Side chain substitutions in a minibinder against a DtxR family repressor

The binder covers a mostly helical surface, along with an adjoining loop, on a DtxR family iron (metal) dependent repressor from Halobacteria. This surface mixes aromatic and aliphatic side chains with charged ones, and the 83-residue binder meets it with three strands and a helix. All structures and outcomes here are computed, and none has been tested at the bench.

Target sequence: MSGSPQYLLALYITEHRESPPVPPGAVAERFGRTPATVIEAFHRFDDDGLVTYEPYEGAALTERGRDVAEDLHETYVTLSWFFRSVLELDDYEREAMEMAGVVSAETADRLAATLPFDGESVAGVRESVTPSDDATGPRERRESVSTDQNGGE

Starting binder sequence: MSEEEVERKLEEFKREVRKRRGGVSAEEVKAEVERLLGPEAEVTVKALYFSDDKYYAKVKVVFRDEDGERRVVKMLVPVKRER

A model of the two together, with the target as the first chain:
């Protein structure tokens, strides 16, 4: 049942861009799903006390739902880091999204502890602009001078 | 300070940061962890960026435990995009 955790994680990610309640269409569009599938997931989460879903207003995470989604998101980031930095996968975010509900938080924590620290790779940040280079830090465009900062935020 | 105490303090800090709706910057994480663990701990923080405005910092803490052994603790901490 790996698809269900993905929708809770998707809602969590979408809430950072849109004020809750979040319409199911926003989640569906962002993650390439049908609205019907997202609505079904929201109803299941509502039944489980993870989401409050109102068909005319949308979905919002409950406090318990947010705690669960935060664990999923941390697992997702750890997997993204591994897939990007160690396996060099181009589609690492999608792979991480699919696996985040399968990998336990303890497993993800242990994986994070083994990942290289000094070999920094910039995770692909695809807001509405091209991702920054391999340097870390808040960046929105590339510069040839040092790679710590590329310019504005 | 024992490795277990350092890990406990860092886990508590991480839970607190998760609850901060205003978030913290990677630089604030470094400063707060240094304050929490004291000057004997060497703290390195590097930020990760993702396409959905979700950001994390990689945190590495190096310290000597009560037996003088060098210990390393690593974790991810959620951070805000800007300071």
């Amino acid at each position: 049942m790996s698809g269900s955790p993905q929708y809770l994680l998707a809602l969590y990610i979408t809430e950072h861009r849109e004020s809750p309640p979040v319409p199911p269409g926003a989640v569906a569009e962002r993650f390439g799903r049908t609205p019907a599938t997202v609505i079904e997931a929201f109803h299941r989460f509502d039944d489980d006390g993870l989401v409050t879903y109102e068909p005319y207003e949308g979905a919002a995470l409950t406090e318990r739902g947010r705690d669960v989604a935060e664990d999923l998101h941390e697992t997702y980031v750890t997997l993204s880091w591994f897939f990007r930095s160690v396996l060099e996968l181009d589609d690492y975010e999608r792979e991480a999204m699919e696996m985040a509900g399968v990998v336990s938080a303890e497993t993800a924590d242990r994986l994070a502890a083994t990942l290289p620290f000094d070999g920094e790779s910039v995770a692909g940040v695809r807001e509405s602009v091209t991702p920054s280079d391999d340097a870390t830090g808040p960046r929105e465009r590339r510069e040839s001078v040092s790679t710590d900062q590329n310019g504005g935020e | 300070m024992s490795e277990e105490e350092v890990e406990r303090k860092l886990e508590e800090f991480k839970r607190e940061v998760r609850k901060r709706r205003g978030g913290v910057s990677a630089e604030e994480v470094k400063a707060e962890v240094e304050r929490l663990l004291g000057p004997e701990a060497e703290v390195t923080v590097k930020a990760l960026y993702f396409s959905d405005d979700k950001y994390y910092a990689k945190v590495k803490v190096v310290f000597r435990d009560e037996d003088g052994e060098r210990r390393v603790v690593k974790m991810l901490v959620p951070v805000k995009r800007e300071r």

Each variant is built on and compared with the baseline, meaning the best design so far.

The first variant combines K54F and K60R on the binder's second strand. K54 hydrogen bonds to target Y12 and lies against Y12, H16 and H73, while K60 rests on target F117. Predicted binding is improved, and both substitutions are kept. F54 contacts the same aromatic cluster plus target I13, and R60 stays on F117. A ring probably suits that cluster better than a flexible lysine, though the two effects cannot be separated.

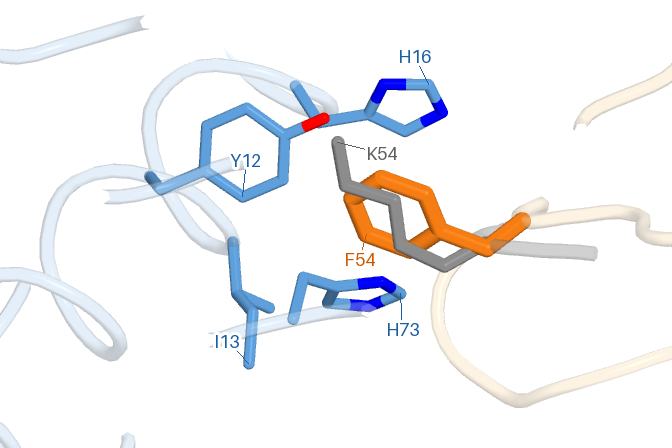
K54F beside target Y12, I13, H16 and H73, with the old side chain gray, the new one orange and target residues blue. In every panel, a dashed line is a polar contact in that particular model; only those that persist from model to model count as bonds in the text.

D52W alters a binder loop residue that touches target I13 and forms salt bridges with R17 and R30. Predicted binding is essentially unchanged, so D52 stays. The tryptophan lies against all of those residues, and its broad face may make up for the lost charge pairing.

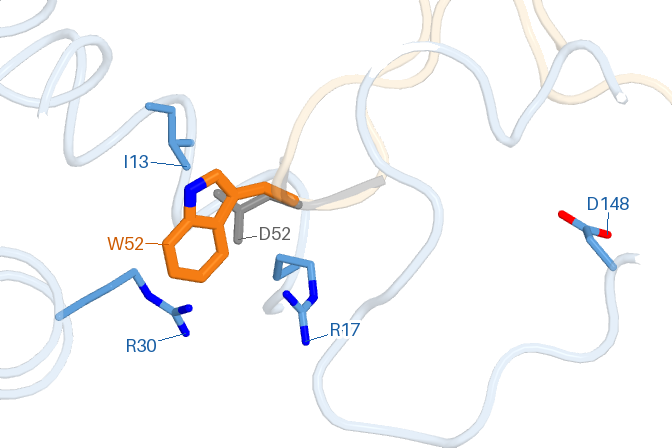
D52W with target I13, R17 and R30.

Next come D53G and K58F, both on the second strand. The backbone of D53 hydrogen bonds to target H16, while K58 touches target F117 and bonds to the backbone of P116. The pair comes out ahead in the prediction and joins the baseline. Glycine preserves the bond to H16, which needs no side chain, and F58 settles against target L115 and F117. Better nonpolar packing is a plausible reason, but the glycine may contribute too.

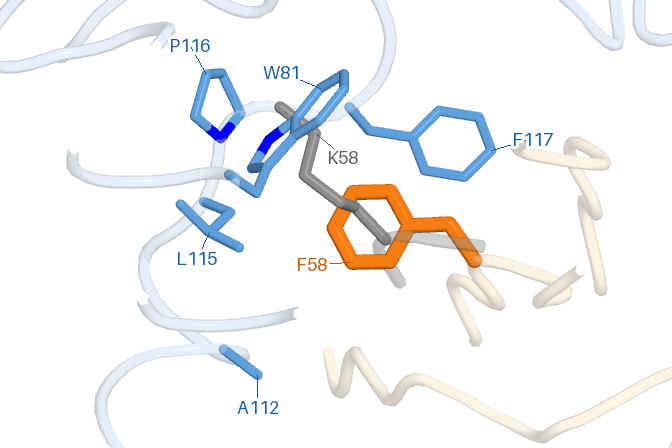
K58F with target W81, L115, P116 and F117.

D52R with F54W replaces both the aspartate paired with target R17 and R30 and the ring in the cluster around target Y12. Computed binding goes down sharply, and the pair is dropped. No reliable binding arrangement emerges, so there are no new contacts to inspect. An arginine facing other arginines could be repelled, and tryptophan could be too bulky.

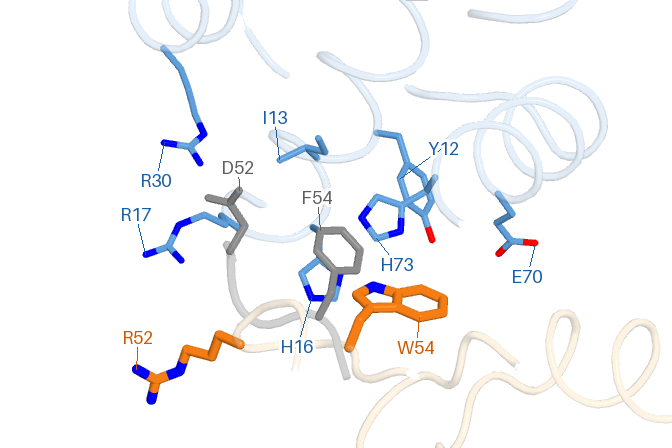
D52R and F54W laid onto the earlier design's pose, near target Y12, H16, R17, R30 and H73.

Another variant pairs A47Y with F54Q. On the first strand, A47 only grazes target D134 and A135, whereas F54 contacts target Y12, I13, H16 and H73. Predicted binding is reduced, and neither is kept. Y47 finds no consistent partner. Q54 hydrogen bonds to Y12, H16 and H73 but misses I13, and binder D52 loses its salt bridges. Polar bonds may be a poor trade for ring packing here, although Y47 could share the blame.

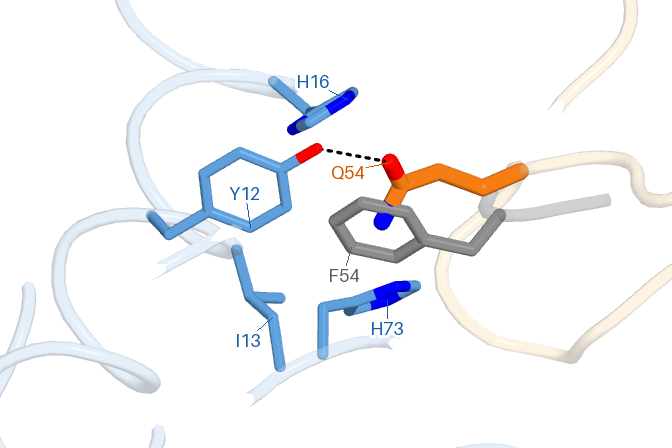
F54Q with target Y12, I13, H16 and H73.

L76K puts a charge on the third strand, where the leucine rests against target T78. This variant falls far behind in the prediction and is discarded. The binder no longer takes up a dependable position on the target. A likely explanation is that the lysine's charged tip would have to shed water in a largely nonpolar spot.

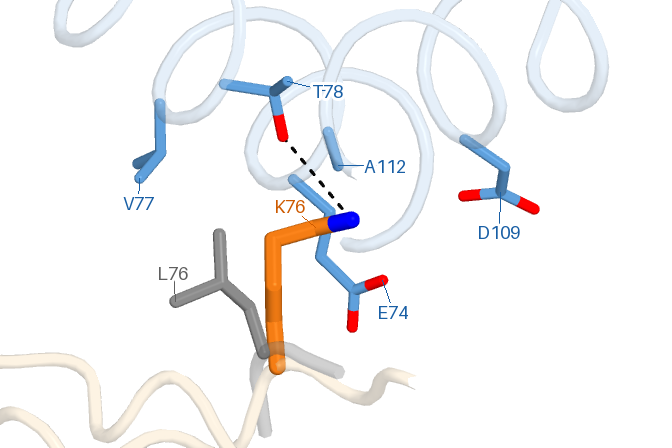
L76K with target E74, V77, T78, D109 and A112.

On the first strand, T44D replaces a threonine that touches target F117. Computed binding goes up, and D44 enters the baseline. The binder shifts, but the aspartate touches the same ring and gains no salt bridge, so the contacts do not explain the gain.

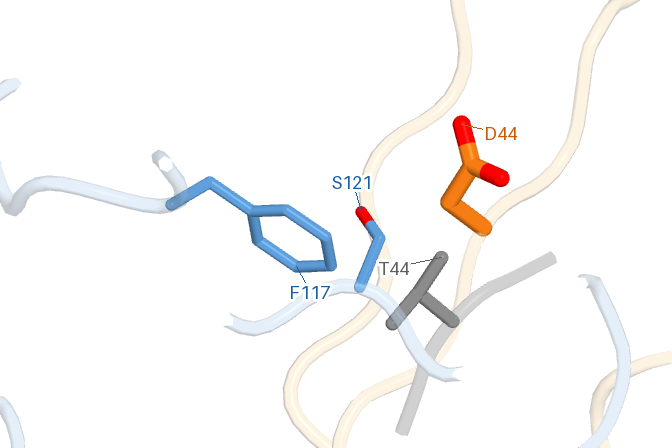
T44D with target F117 and S121.

L76F returns to the third strand, where the leucine now only brushes target E74, V77 and T78. Predicted binding is improved, and the substitution is carried forward. F76 reaches target V77, T78, W81, A112 and L115, although binder R18 loses a salt bridge to target E70. The ring seems to fill a hydrophobic hollow that leucine leaves partly empty, which also fits the result with lysine.

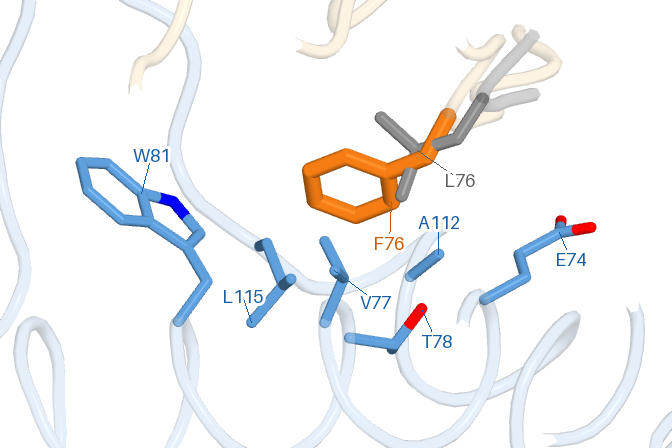
L76F with target V77, T78, W81, A112 and L115.

V45L and F58V are tried together. V45 touches target V122, and F58 lies on target L115 and F117. Predicted binding is greatly reduced, so the baseline stands. L45 has no lasting contact, and V58 touches target W81 and F117 but not L115. Binder F50 also comes away from W81. Valine may be too short to replace the ring, though L45 is not tested separately.

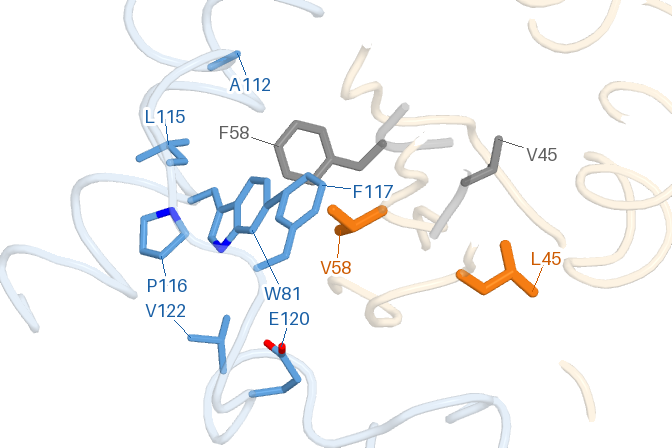
F58V and V45L with target W81, L115, F117 and V122.

K14E with F54W alters a lysine on the binder's helix that pairs with target E74, along with the ring next to target Y12, I13, H16 and H73. Computed binding goes down a long way, and both are rejected. E14 now puts a negative charge near E74, binder R18 loses its bridges to target D71 and E74, and W54 misses I13. Repulsion is a reasonable suspect, but tryptophan at 54 has now appeared in two poor variants and may matter as well.

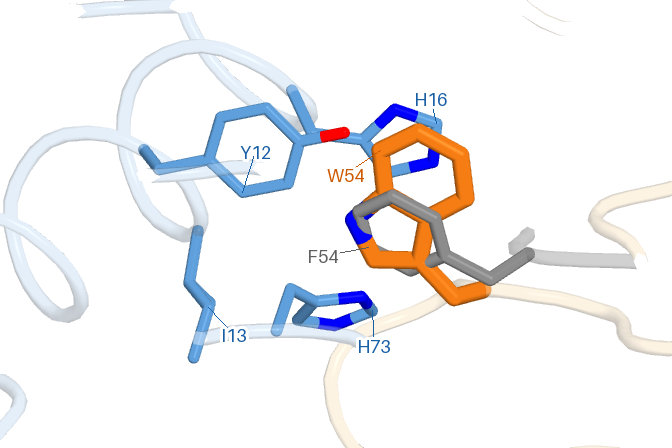
F54W with target Y12, I13, H16 and H73.

S25T adds a methyl group to a binder loop residue with no regular target contact. The prediction is about level, and serine is retained. Threonine also stays clear of the target, as might be expected for a small change away from the interface.

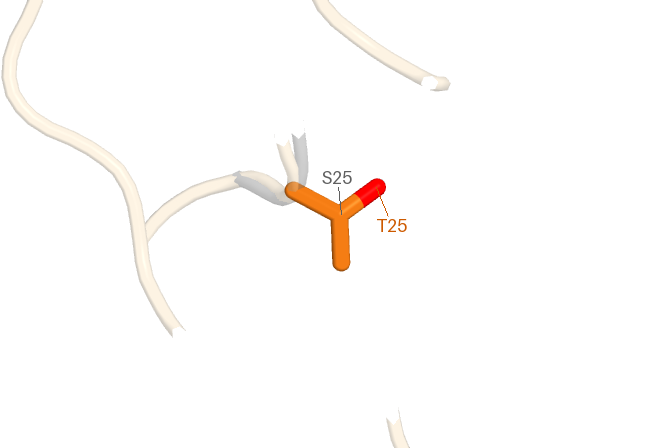
S25T, with the old binder laid onto the new pose and no target residue close enough to draw.

D52N and R60E replace the aspartate bridging to target R17 and R30 and the arginine lying on target F117. The variant comes out far behind in the prediction and is set aside. N52 touches only target I13, and E60 leaves the surface. The sheet also rearranges, with binder D44, L48 and F50 losing target F117, W81 and V77, respectively. Asparagine offers neither aspartate's charge nor tryptophan's area, and E60 may be unwelcome near the acidic residues following F117. Either could be responsible.

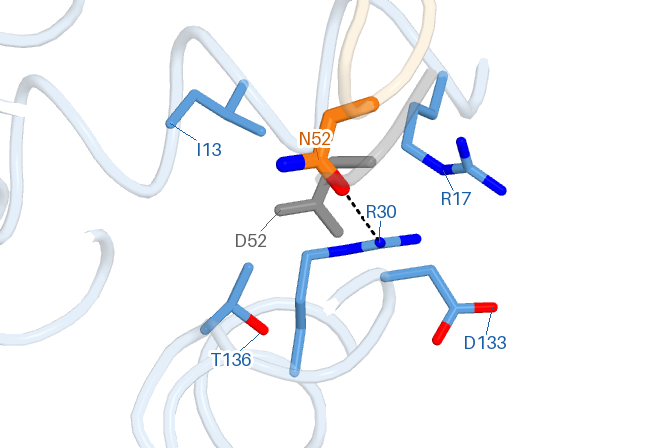
D52N with target I13, R17 and R30.

Y49K removes a first-strand ring that touches target V129 and T130. Computed binding hardly moves, so tyrosine stays. K49 has no persistent partner, and binder D52 exchanges its salt bridges for a hydrogen bond to target H73. The tyrosine's contacts appear dispensable, and the D52 bridges replaceable.

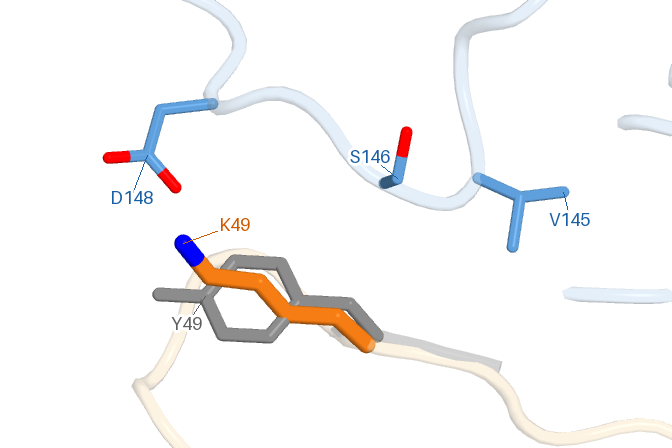
Y49K, with the old binder laid onto the new pose, near target V145, S146 and D148.

D44L swaps the aspartate beside target F117 for a hydrophobic residue. Predicted binding is more or less unchanged, and D44 remains. Leucine touches the same ring, while binder F50 loses target W81. Since such different side chains fare alike, the earlier gain over threonine probably does not depend on negative charge.

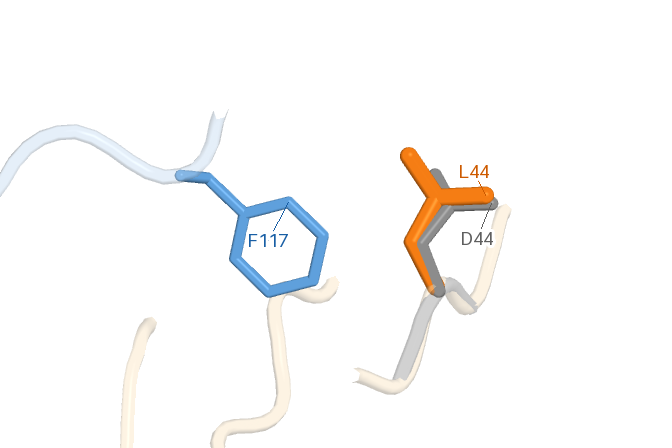
D44L beside target F117, with the old binder laid onto the new pose.

E11K is combined with A47L. On the binder's helix, E11 sits near the similarly charged target D109, while A47 just skims target V125 and S128. This pair comes out ahead in the prediction and becomes part of the baseline. Neither new side chain holds a steady target contact, and binder F50 moves from target W81 to S80. Relief of the repulsion with D109 could explain the gain, but an indirect effect of L47 is also possible.

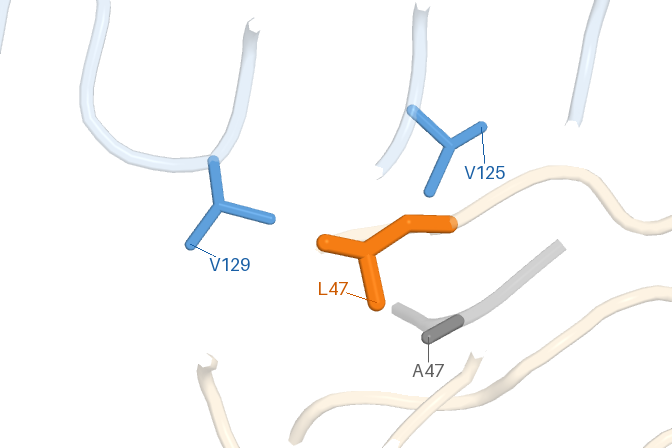
A47L with target V125 and V129.

K74R changes a third-strand lysine that lies on target A113 and hydrogen bonds to the backbone of L115. Computed binding goes down, so lysine is kept. The arginine still touches A113, bonds to that residue's backbone instead, and gains a salt bridge with target E127. The added bridge is evidently not enough, perhaps because lysine fits the L115 backbone better.

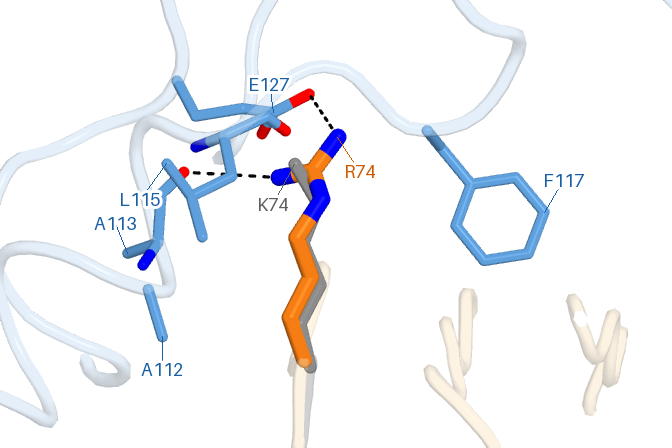
K74R with target A113, L115, F117 and E127, with the old binder laid onto the new pose.

R15H and R60V remove two binder arginines, one on the helix paired with target D71 and one resting on target F117. Predicted binding is reduced, and both arginines stay. H15 makes no stable contact, while V60 still touches F117. The missing salt bridge is the most visible loss, though a shorter, uncharged residue at 60 may also have a cost.

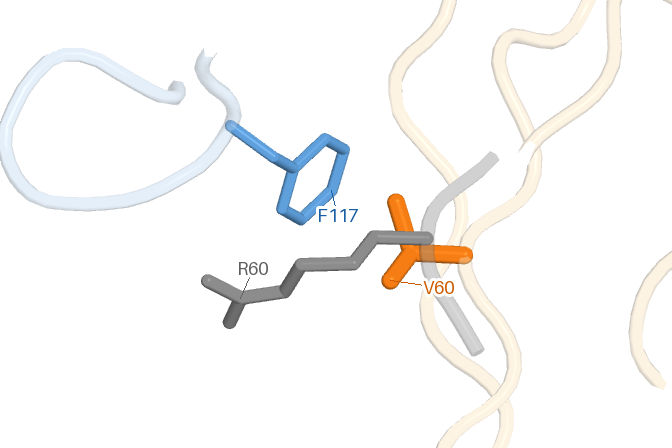
R60V beside target F117.

V45K with F50L alters the first strand, where V45 lightly touches target F117 and F50 covers target V77 and S80. The variant comes out behind in the prediction and is not adopted. K45 makes only glancing contacts, L50 keeps V77 but loses S80, and binder D52 gives up its salt bridges. Leucine may cover too little of this helix, although the lysine confounds the comparison.

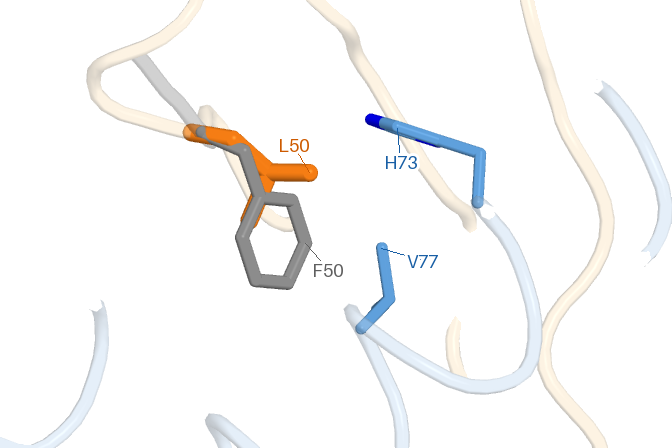
F50L with target H73 and V77, with the old binder laid onto the new pose.

F50H on its own replaces the phenylalanine over target V77 and S80. Computed binding goes down, and F50 is retained. Histidine touches target Y76 and V77 but not S80. As with leucine, the result suggests that this spot prefers a large nonpolar ring.

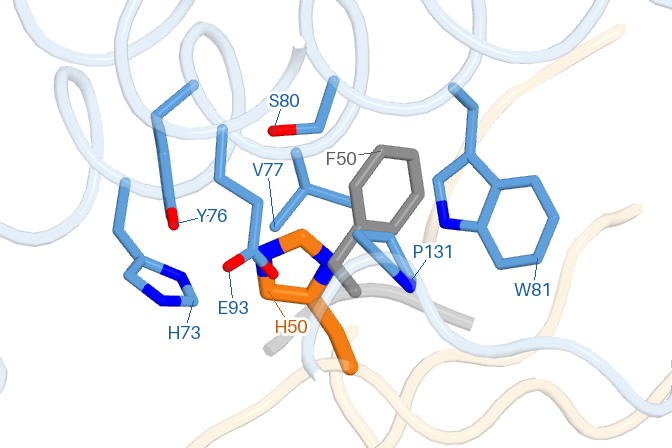
F50H with target Y76, V77, S80 and W81.

The best design overall carries E11K, T44D, A47L, D53G, K54F, K58F, K60R and L76F. Its predicted binding is greatly improved over the start, and its interface is modelled with confidence.

Final binder sequence: MSEEEVERKLKEFKREVRKRRGGVSAEEVKAEVERLLGPEAEVDVKLLYFSDGFYYAFVRVVFRDEDGERRVVKMFVPVKRER

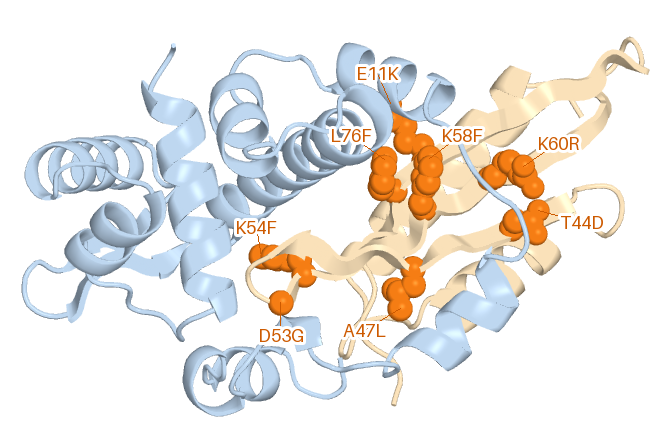
The final complex, with the target pale blue, the binder pale orange and side chains that differ from the start as orange spheres.

Against this target, the predictions favor a sheet bearing phenylalanines. Binder F76 fills the hollow around target V77, T78, W81, A112 and L115, and F50 covers V77 and S80, both supported by single substitutions. Binder F54 in the Y12, I13, H16 and H73 cluster and F58 on L115 and F117 are supported only by paired changes. Binder L48 on target W81 and Y56 on H73 and V77 complete this face but are never varied.

Around that core, the predictions favor positive binder residues at 14, 15 and 18 facing target D71 and E74, lysine over arginine at binder 74, and a long basic side chain at 60 over target F117. Binder 52 accepts aspartate or tryptophan beside target R17 and R30, and 44 accepts aspartate or leucine. The clearest things to avoid are lysine at binder 76 and histidine at 50. Paired changes also caution against shrinking the ring at 58, putting glutamine or tryptophan at 54, and placing like charges opposite target E74, D109 or the R17 and R30 pair.